Designing a minibinder against a Mycobacterium kubicae DUF732 protein

The target, a DUF732 domain-containing protein from Mycobacterium kubicae: MRLLPPLAAAIGLIALAGPAQADSTDDLFLASLRAAGIKFQDPSRAVSAGKYVCTLVDQGKKGMEVVNTVQSQNPAVDQEVAAKFTAIAANAYCPKAISGGS

The starting binder, 91 residues long: SKNSFEDWFDALHNPAMRKVRRKGAGEAAERALRRMKRRAVRRYRRYKREDDDDEAVIRLFRRYQRFLLRLLRLLSRNDDDDDAYFLLDND

The two are predicted to dock like this:
């Protein structure tokens, strides 16, 4: 949700990383991964992998092609987990690809 | 051909159907999943035709996504262990 109140009332010290406020999308993405039972060692890497999904979409890859690419780059992960990750990432970072993009 | 919504829906629906078949859940379960896809695509087409904003379509997809992810988890049961780790380094 786009409730980004003035951060003066928030604990500004928590936002030590400069672009931390853009991370509310990242937080929702990570929470969605956890709700889907997807484990990750490093939230930063998970976010980067999620954004990478959208670079593949920008290259014109279709949803199943993106899933196959993600799975091939994470061989310990089966197709089902790759599909879950990919759909969650697309919905979080490039939802317009789902709603009617190319 | 296949629209963007349907393509992304299939990214989750296809593995859900594969899991339903593998667990032997039956022909009725397969029919129900096919019916769900038809209904989802029909709703998407209605929203697109009515010039609804992207938010309505994204909410629609999110609802089906949540259901399909829950279904996949239930069919996996705990003995599959949710040990999938996503690492960015595949070089």
């Amino acid at each position: 949700m786009r409730l980004l109140p003035p951060l003066a009332a928030a604990i500004g010290l928590i936002a030590l990383a400069g672009p931390a406020q853009a991370d509310s999308t990242d937080d929702l993405f990570l929470a969605s991964l956890r709700a889907a039972g997807i484990k990750f060692q490093d939230p930063s890497r998970a976010v980067s992998a999620g954004k990478y999904v959208c670079t593949l979409v920008d290259q014109g890859k279709k949803g199943m092609e993106v899933v196959n690419t993600v799975q091939s780059q994470n061989p310990a992960v089966d197709q089902e987990v790759a599909a879950k990750f990919t759909a969650i990432a697309a919905n979080a970072y490039c939802p317009k690809a789902i709603s009617g993009g190319s | 051909s296949k629209n963007s919504f349907e393509d992304w829906f299939d990214a989750l629906h296809n593995p859900a159907m594969r899991k339903v078949r593998r667990k032997g859940a039956g022909e009725a379960a397969e029919r129900a999943l096919r019916r769900m896809k038809r209904r989802a695509v029909r709703r998407y087409r209605r929203y697109k035709r009515e010039d609804d904003d992207d938010e309505a379509v994204i909410r629609l997809f999110r609802r089906y996504q949540r259901f399909l992810l829950r279904l996949l988890r239930l069919l996996s049961r705990n003995d599959d262990d949710d040990d999938a780790y996503f690492l960015l380094d595949n070089d």

The site is mostly helical. The binder's first and third helices lie across a largely nonpolar target surface that includes Ala87, Ile88 and Ile98, with charged Glu80 and Lys84 toward one end. The binder's tail runs past the target's Lys39, Val77 and Val81.

All structures and outcomes here are computed predictions, judged at the interface, and none is measured. Each trial changes the baseline, the best design so far. The changed residues are always the binder's, and the residues they touch are the target's.

What happens in the first trial, with Ser4 to Ala and Asp54 to Glu? Ser4, in the first helix, hydrogen bonds to the target's Ala97 backbone. Asp54, in the third, rests against Ser99 and hydrogen bonds to it.

Result: The variant scores far below the baseline and has no reliable predicted placement. Alanine lacks serine's hydroxyl and glutamate reaches farther than aspartate, so either could disturb this end of the interface.

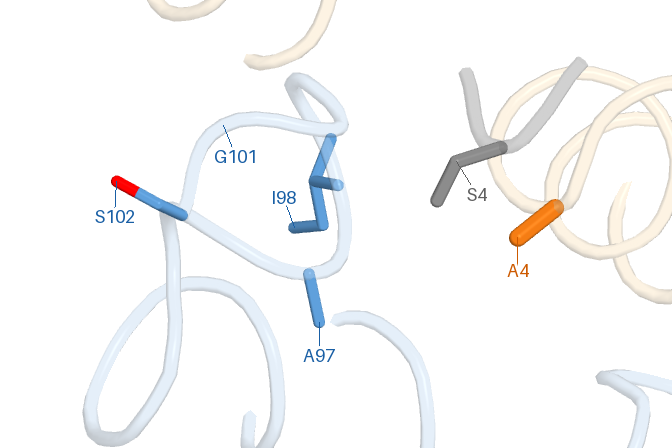
Ser4 to Ala near the target's Ala97 and Ile98, with the old side chain gray, the new one orange and target residues blue. These views use one predicted model apiece and draw its polar contacts as dashes; only those that persist from model to model count as bonds in the text.

Is there room for Leu12 to Tyr and Phe86 to Trp? Leu12, in the first helix, lies against the target's Lys84 and Ala87. Phe86, in the tail, sits among Ile38, Val70, Asn74, Val77, Val81 and Phe85.

Result: This pair scores far below the baseline, with no trustworthy binding arrangement. Both replacements are bulkier and add a polar group, which may not suit these close, mostly nonpolar surroundings.

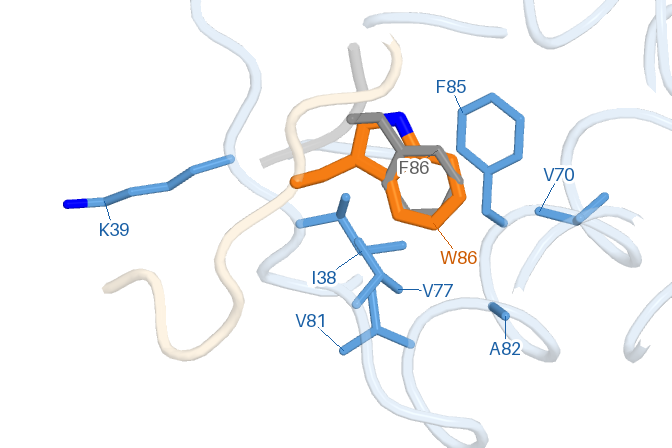
Phe86 to Trp among the target's Ile38, Val70, Val77, Val81 and Phe85.

How does the tail respond to Tyr85 to Asp and Leu88 to Phe? Tyr85 lies along the target's Lys39, Phe40 and Gln41, while Leu88 touches Ala49.

Result: The design scores far above the baseline, and both changes are carried forward. Asp85 only grazes the target, and Phe88 rests against Arg45. The binder's Asp81 now meets Lys39, while its Asp82 forms a backbone hydrogen bond with Lys39 and touches Val81. The gain may come from the tail settling differently as a whole.

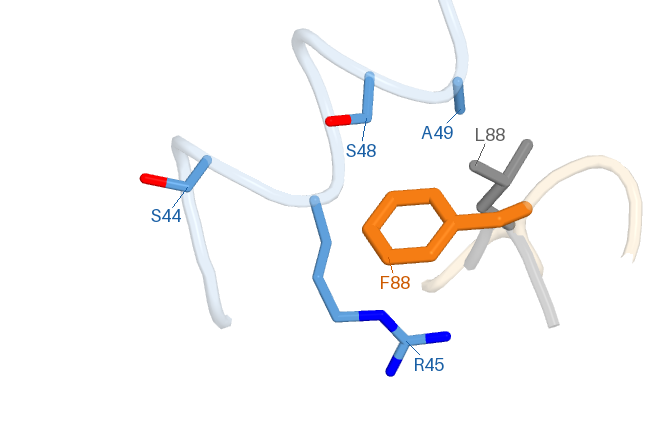
Leu88 to Phe beside the target's Arg45 and Ala49.

What about Gln65 to Met and Asn90 to Leu, which both replace an amide with a nonpolar group? Gln65, in the third helix, touches the target's Ala87 and Asn91. Asn90, in the tail, has no lasting contact.

Result: The variant scores above the baseline and replaces it. Met65 keeps the same partners, and Leu90 finds no steady one. In the first helix, Trp8 gains a hydrogen bond to the target's Ala97 backbone. Methionine plausibly suits Ala87's methyl group better than glutamine does, though this trial cannot separate the changes.

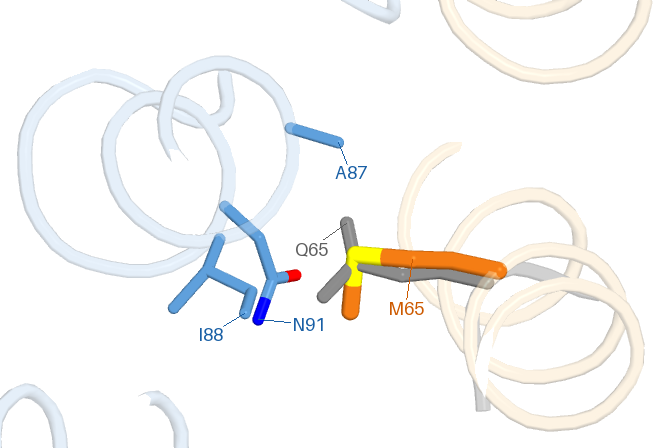
Gln65 to Met near the target's Ala87, Ile88 and Asn91.

What follows from Asp52 to Ala and Asp85 back to Tyr? Asp52 sits in a loop with no steady target contact, and Asp85 brushes the target's Lys39, Phe40 and Gln41.

Result: The design scores about level with the baseline, which stays. Tyr85 lies more fully against those residues, and Ala52 remains unengaged. Extra contact evidently need not help, and Asp85 looks unlikely to explain the earlier gain alone.

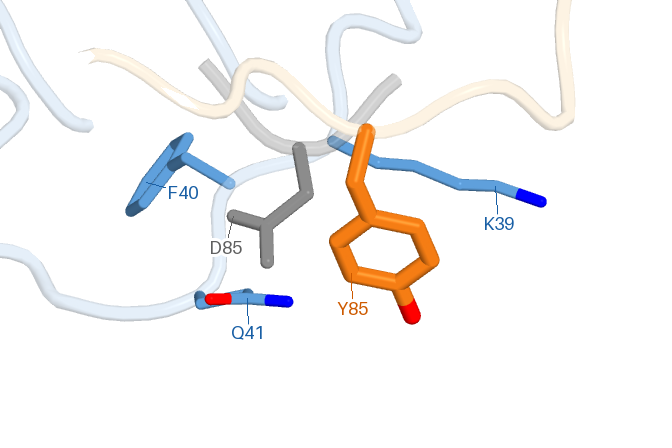
Asp85 to Tyr beside the target's Lys39, Phe40 and Gln41.

How do Asp10 to Val and Phe61 to Gln fare? Asp10, in the first helix, just reaches the target's Met64. Phe61, in the third, presses against Ile98.

Result: They score far below the baseline, and the binder's position becomes uncertain. Replacing a ring with a polar amide probably weakens the nonpolar contact with Ile98, although valine, a poorer helix former than most nonpolar residues, may contribute.

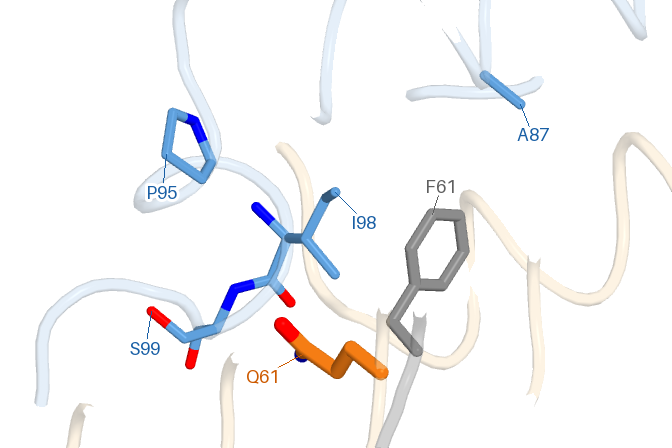
Phe61 to Gln near the target's Ala87, Pro95, Ile98 and Ser99.

Does the site welcome Leu72 to His and Ala84 to Asp? Leu72, in the third helix, lies against the target's Glu80 and Lys84. Ala84, in the tail, lightly touches Lys39, Phe40, Val77 and Val81.

Result: The variant scores far below the baseline, and the binder shifts on the target. His72 keeps leucine's partners and adds a hydrogen bond to Glu80, while Asp84 skims Gly37, Lys39 and Val81. The binder's Trp8 loses its hold on Ala97. The new bond apparently fails to offset the disturbance.

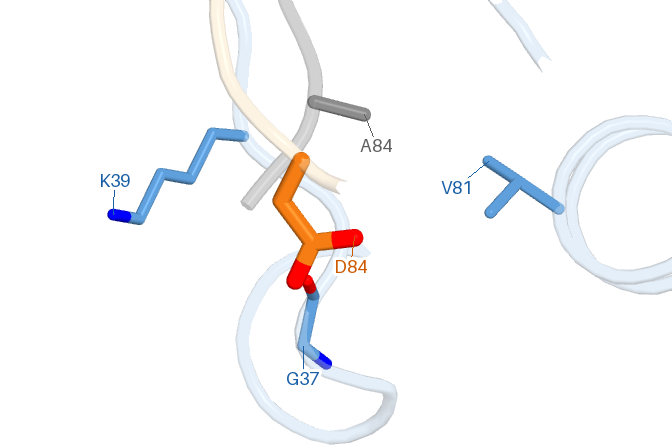
Ala84 to Asp near the target's Gly37, Lys39 and Val81.

What comes of Phe61 to Leu and Asp81 to Pro? Phe61 covers the target's Ile98, and Asp81, in the tail, sits near the like charge of the target's Asp78.

Result: The pair scores far below the baseline, leaving no dependable model of the complex. Leucine is nonpolar but may be too small to replace the ring. Proline removes a possible repulsion, but it also restricts the backbone and could misdirect the tail.

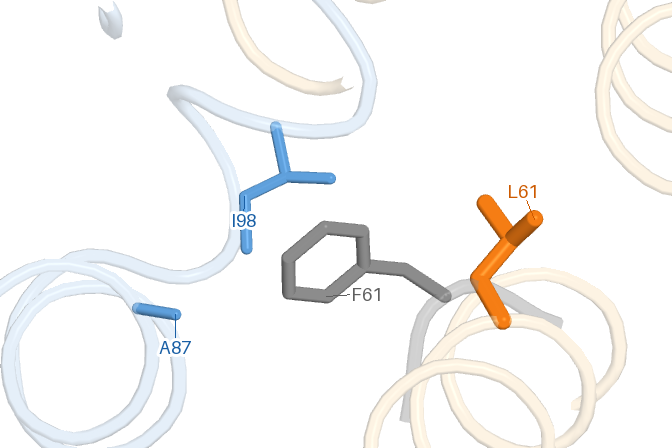
Phe61 to Leu beside the target's Ala87 and Ile98.

How about Lys48 to Arg and Met65 to Asp? Lys48, in the second helix, makes glancing contact with the target's Ser99. Met65 rests on Ala87 and Asn91.

Result: This design scores far below the baseline and cannot be placed with confidence. Arginine preserves lysine's charge, so Asp65 is the likelier cause. It would put a short, charged side chain against a partly nonpolar patch.

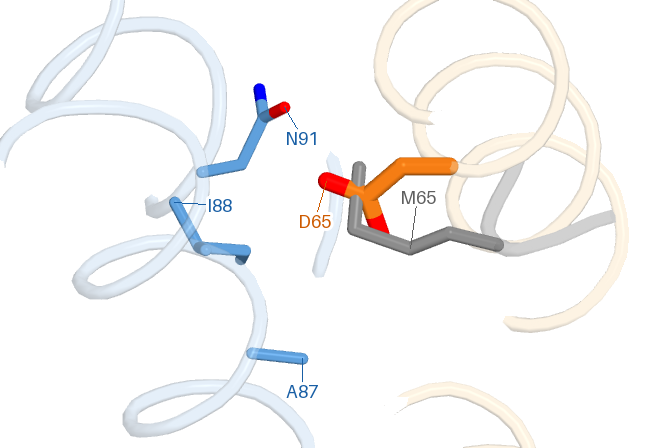
Met65 to Asp near the target's Ala87, Ile88 and Asn91.

What if Asp52 to Ala comes with Met65 back to Gln? Asp52 has no regular partner, while Met65 meets the target's Ala87 and Asn91.

Result: The variant scores below the baseline. Gln65 touches the same residues and Ala52 still has no partner, but the binder's Trp8 loses contact with Ala97. Since Ala52 also appeared in a variant that scored level, the drop suggests that position 65 prefers methionine.

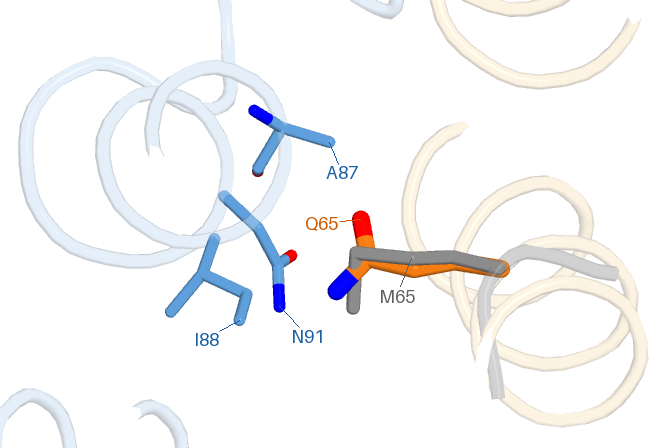
Met65 to Gln beside the target's Ala87, Ile88 and Asn91.

What do Arg62 to Lys and Arg73 to Asp do in the third helix? Arg62 lies against the target's Asn91 and hydrogen bonds to it. Arg73 bonds to the Ala35 backbone and touches Ala36 and Gly37.

Result: Together they score below the baseline. Lys62 hardly reaches Asn91, and Asp73 only brushes Lys84. Both hydrogen bonds disappear, a likely reason for the drop. Aspartate is short and cannot donate a bond to a backbone carbonyl as arginine can.

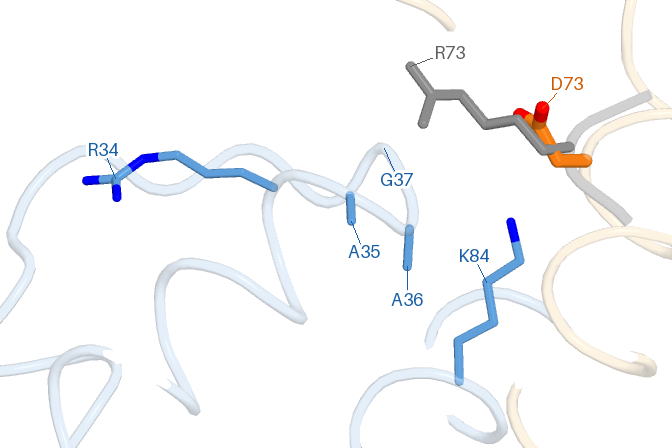
Arg73 to Asp near the target's Ala35, Ala36, Gly37 and Lys84.

How much do Asp54 to Asn and Phe88 to Tyr matter? Asp54 touches the target's Ser99, and in this baseline Phe88 lies against Ala49 and Tyr52.

Result: The design scores far below the baseline, with no convincing placement. Both changes roughly preserve shape, so the lost charge or the added hydroxyl may be responsible. The contacts do not say which.

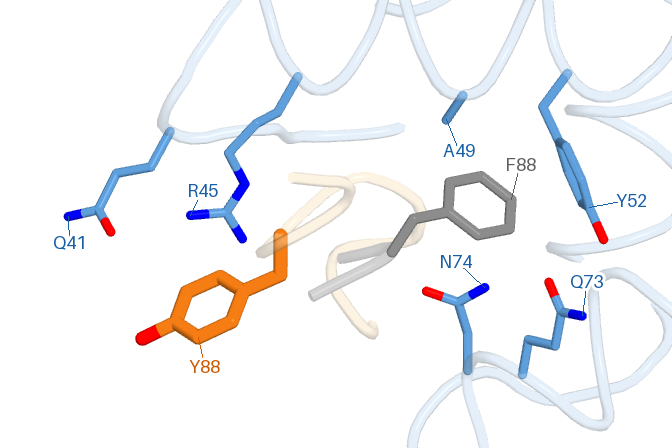
Phe88 to Tyr near the target's Arg45, Ala49, Tyr52 and Asn74.

Where do Asp54 to Glu and Leu72 to Gln lead? In the third helix, Asp54 rests on the target's Ser99, and Leu72 spans Glu80 and Lys84.

Result: The variant scores far below the baseline. Glu54 reaches Lys96 and hydrogen bonds to Ser99, but Gln72 retains only Lys84, and the binder's Trp8 lets go of Ala97. Leucine may fit the carbon stretches of Glu80 and Lys84 better, although Glu54 has now appeared in two poor variants.

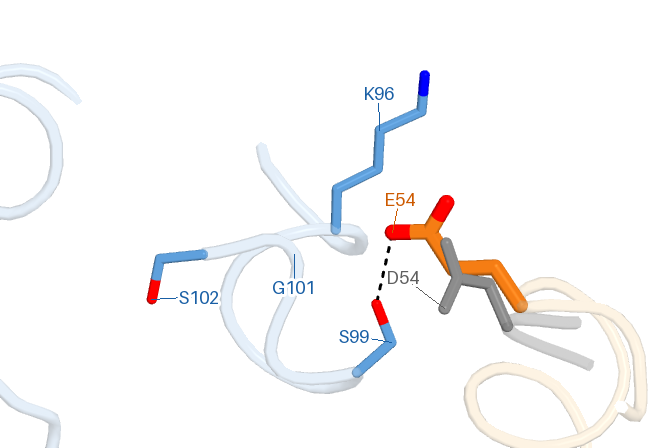
Asp54 to Glu beside the target's Lys96 and Ser99.

What is the effect of Lys19 to Glu and Leu72 to Phe? Lys19, in the first helix, forms a salt bridge with the target's Glu80. Leu72 touches both Glu80 and Lys84.

Result: These changes score far below the baseline. Phe72 keeps leucine's partners, but Glu19 puts a negative charge beside Glu80, and the binder's Leu87 loses a backbone hydrogen bond to Asn74. Turning attraction into repulsion is a plausible cause, though the bulkier ring may share the blame.

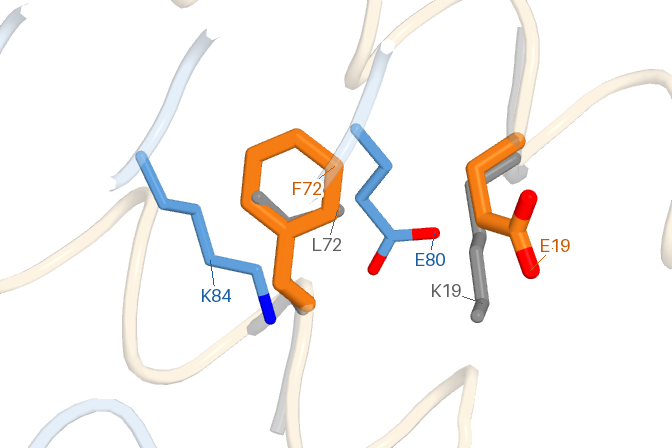
Leu72 to Phe and Lys19 to Glu near the target's Glu80 and Lys84.

How does the interface take Ala11 to Val and Arg62 to Gln? Ala11, in the first helix, touches the target's Gly63 and Met64. Arg62 rests against Asn91 and hydrogen bonds to it.

Result: The design scores above the baseline, and both changes are kept. Val11 contacts Gly63, Val67 and Ala83, probably filling nonpolar space that alanine leaves open. Gln62 preserves the bond to Asn91. The binder's Trp8 loses Ala97 here too, so that loss alone is unlikely to explain the earlier declines.

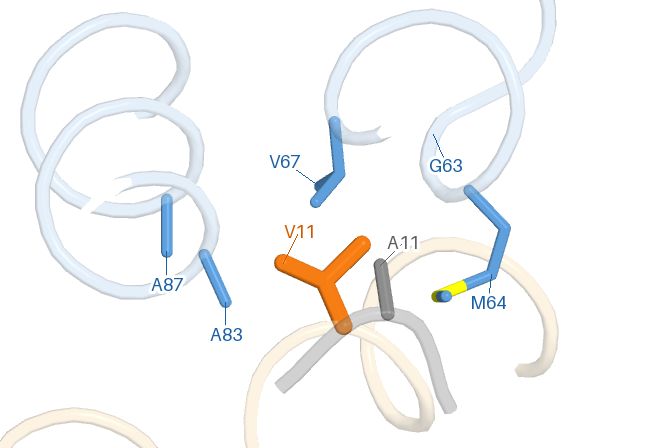
Ala11 to Val among the target's Gly63, Met64, Val67, Ala83 and Ala87.

What about Asp10 to Glu and Leu90 back to Asn? Asp10 grazes the target's Met64, and Leu90 now lies against Tyr52.

Result: The variant scores about the same as the baseline, which is retained. Glu10 also grazes Met64, and Asn90 has no steady partner. The Tyr52 contact seems dispensable, which again points to Met65 as the useful half of its pair.

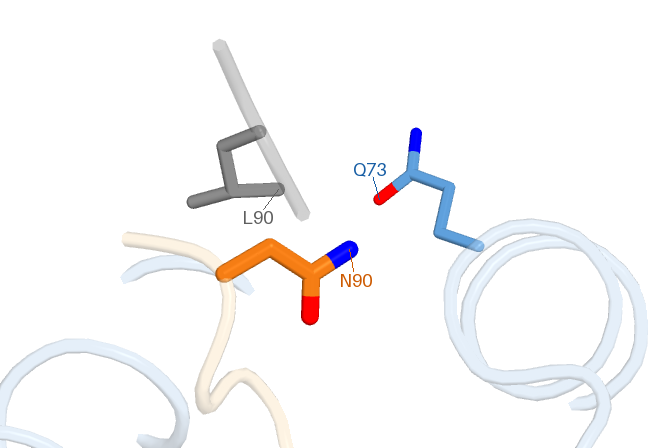
Leu90 to Asn near the target's Gln73.

How do Phe61 to Lys and Leu72 to Met turn out? Phe61 lies on the target's Ile98, and Leu72 on Glu80 and Lys84.

Result: The pair scores far below the baseline, and the prediction settles on no reliable arrangement. A charge beside Ile98 is probably unfavorable. Every replacement of Phe61 has ended this way, though each came with another change.

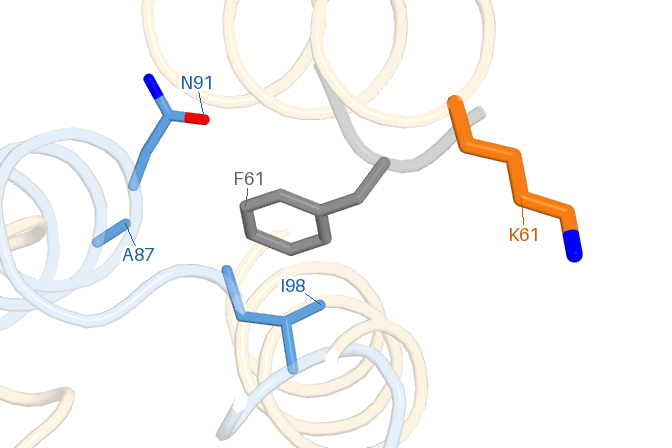
Phe61 to Lys near the target's Ala87, Asn91 and Ile98.

What happens with Gln62 back to Arg and Phe88 back to Leu? Gln62 hydrogen bonds to the target's Asn91, and Phe88 now touches Ala49, Val70 and Asn74.

Result: The design scores roughly even with the baseline, so neither change is kept. Arg62 maintains the bond, while Leu88 finds Val77 and Phe85. This suggests that Val11 mattered more than Gln62, and that the tail has more than one workable arrangement.

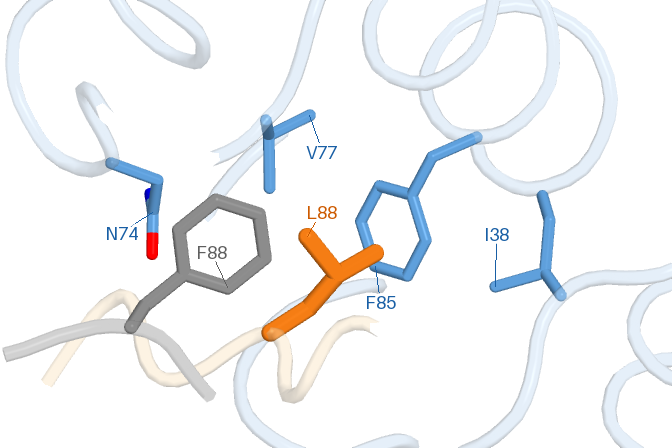
Phe88 to Leu near the target's Ile38, Asn74, Val77 and Phe85.

The best design overall carries Ala11 to Val, Arg62 to Gln, Gln65 to Met, Tyr85 to Asp, Leu88 to Phe and Asn90 to Leu. It scores far above the start, and its interface is predicted with confidence.

Its sequence: SKNSFEDWFDVLHNPAMRKVRRKGAGEAAERALRRMKRRAVRRYRRYKREDDDDEAVIRLFQRYMRFLLRLLRLLSRNDDDDDADFLFDLD

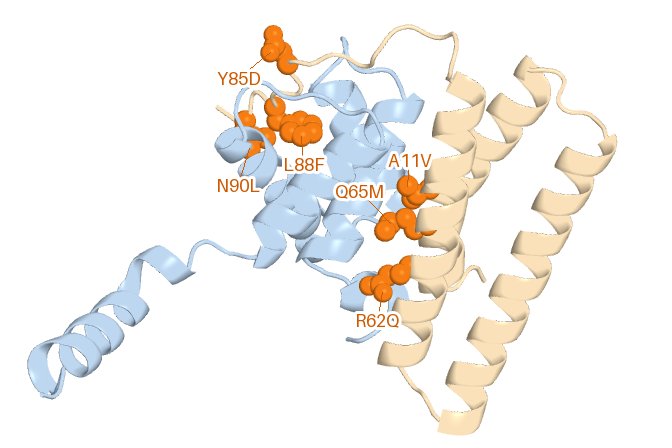
The final complex, with the target pale blue, the binder pale orange and side chains that differ from the start as orange spheres.

For this target, the predictions favor a well-fitted nonpolar core. On the binder's helices, that means Trp8 among the target's Val57, Ala90 and Ile98, Val11 against Val67 and Ala83, and Phe61 on Ile98. It also means Met65 by Ala87, with leucines at 12, 69 and 72 around Lys84. In the tail, Phe86 sits among the target's valines and Phe85, and position 88 appears to accept phenylalanine or leucine.

Around that core, the predictions favor a positive residue at binder position 19 facing Glu80, glutamine or arginine at 62 bonding to Asn91, and Arg73 reaching the Ala35 backbone. Binder positions 52, 85 and 90 look tolerant. Ser4 and Asp54 are safest left alone.

The predictions argue against replacing the binder's Phe61 or Leu72, enlarging Leu12 or Phe86, adding a hydroxyl to Phe88, or placing a negative charge at 19, 65 or 73. Because the changes came in pairs, these preferences for single positions remain inferences.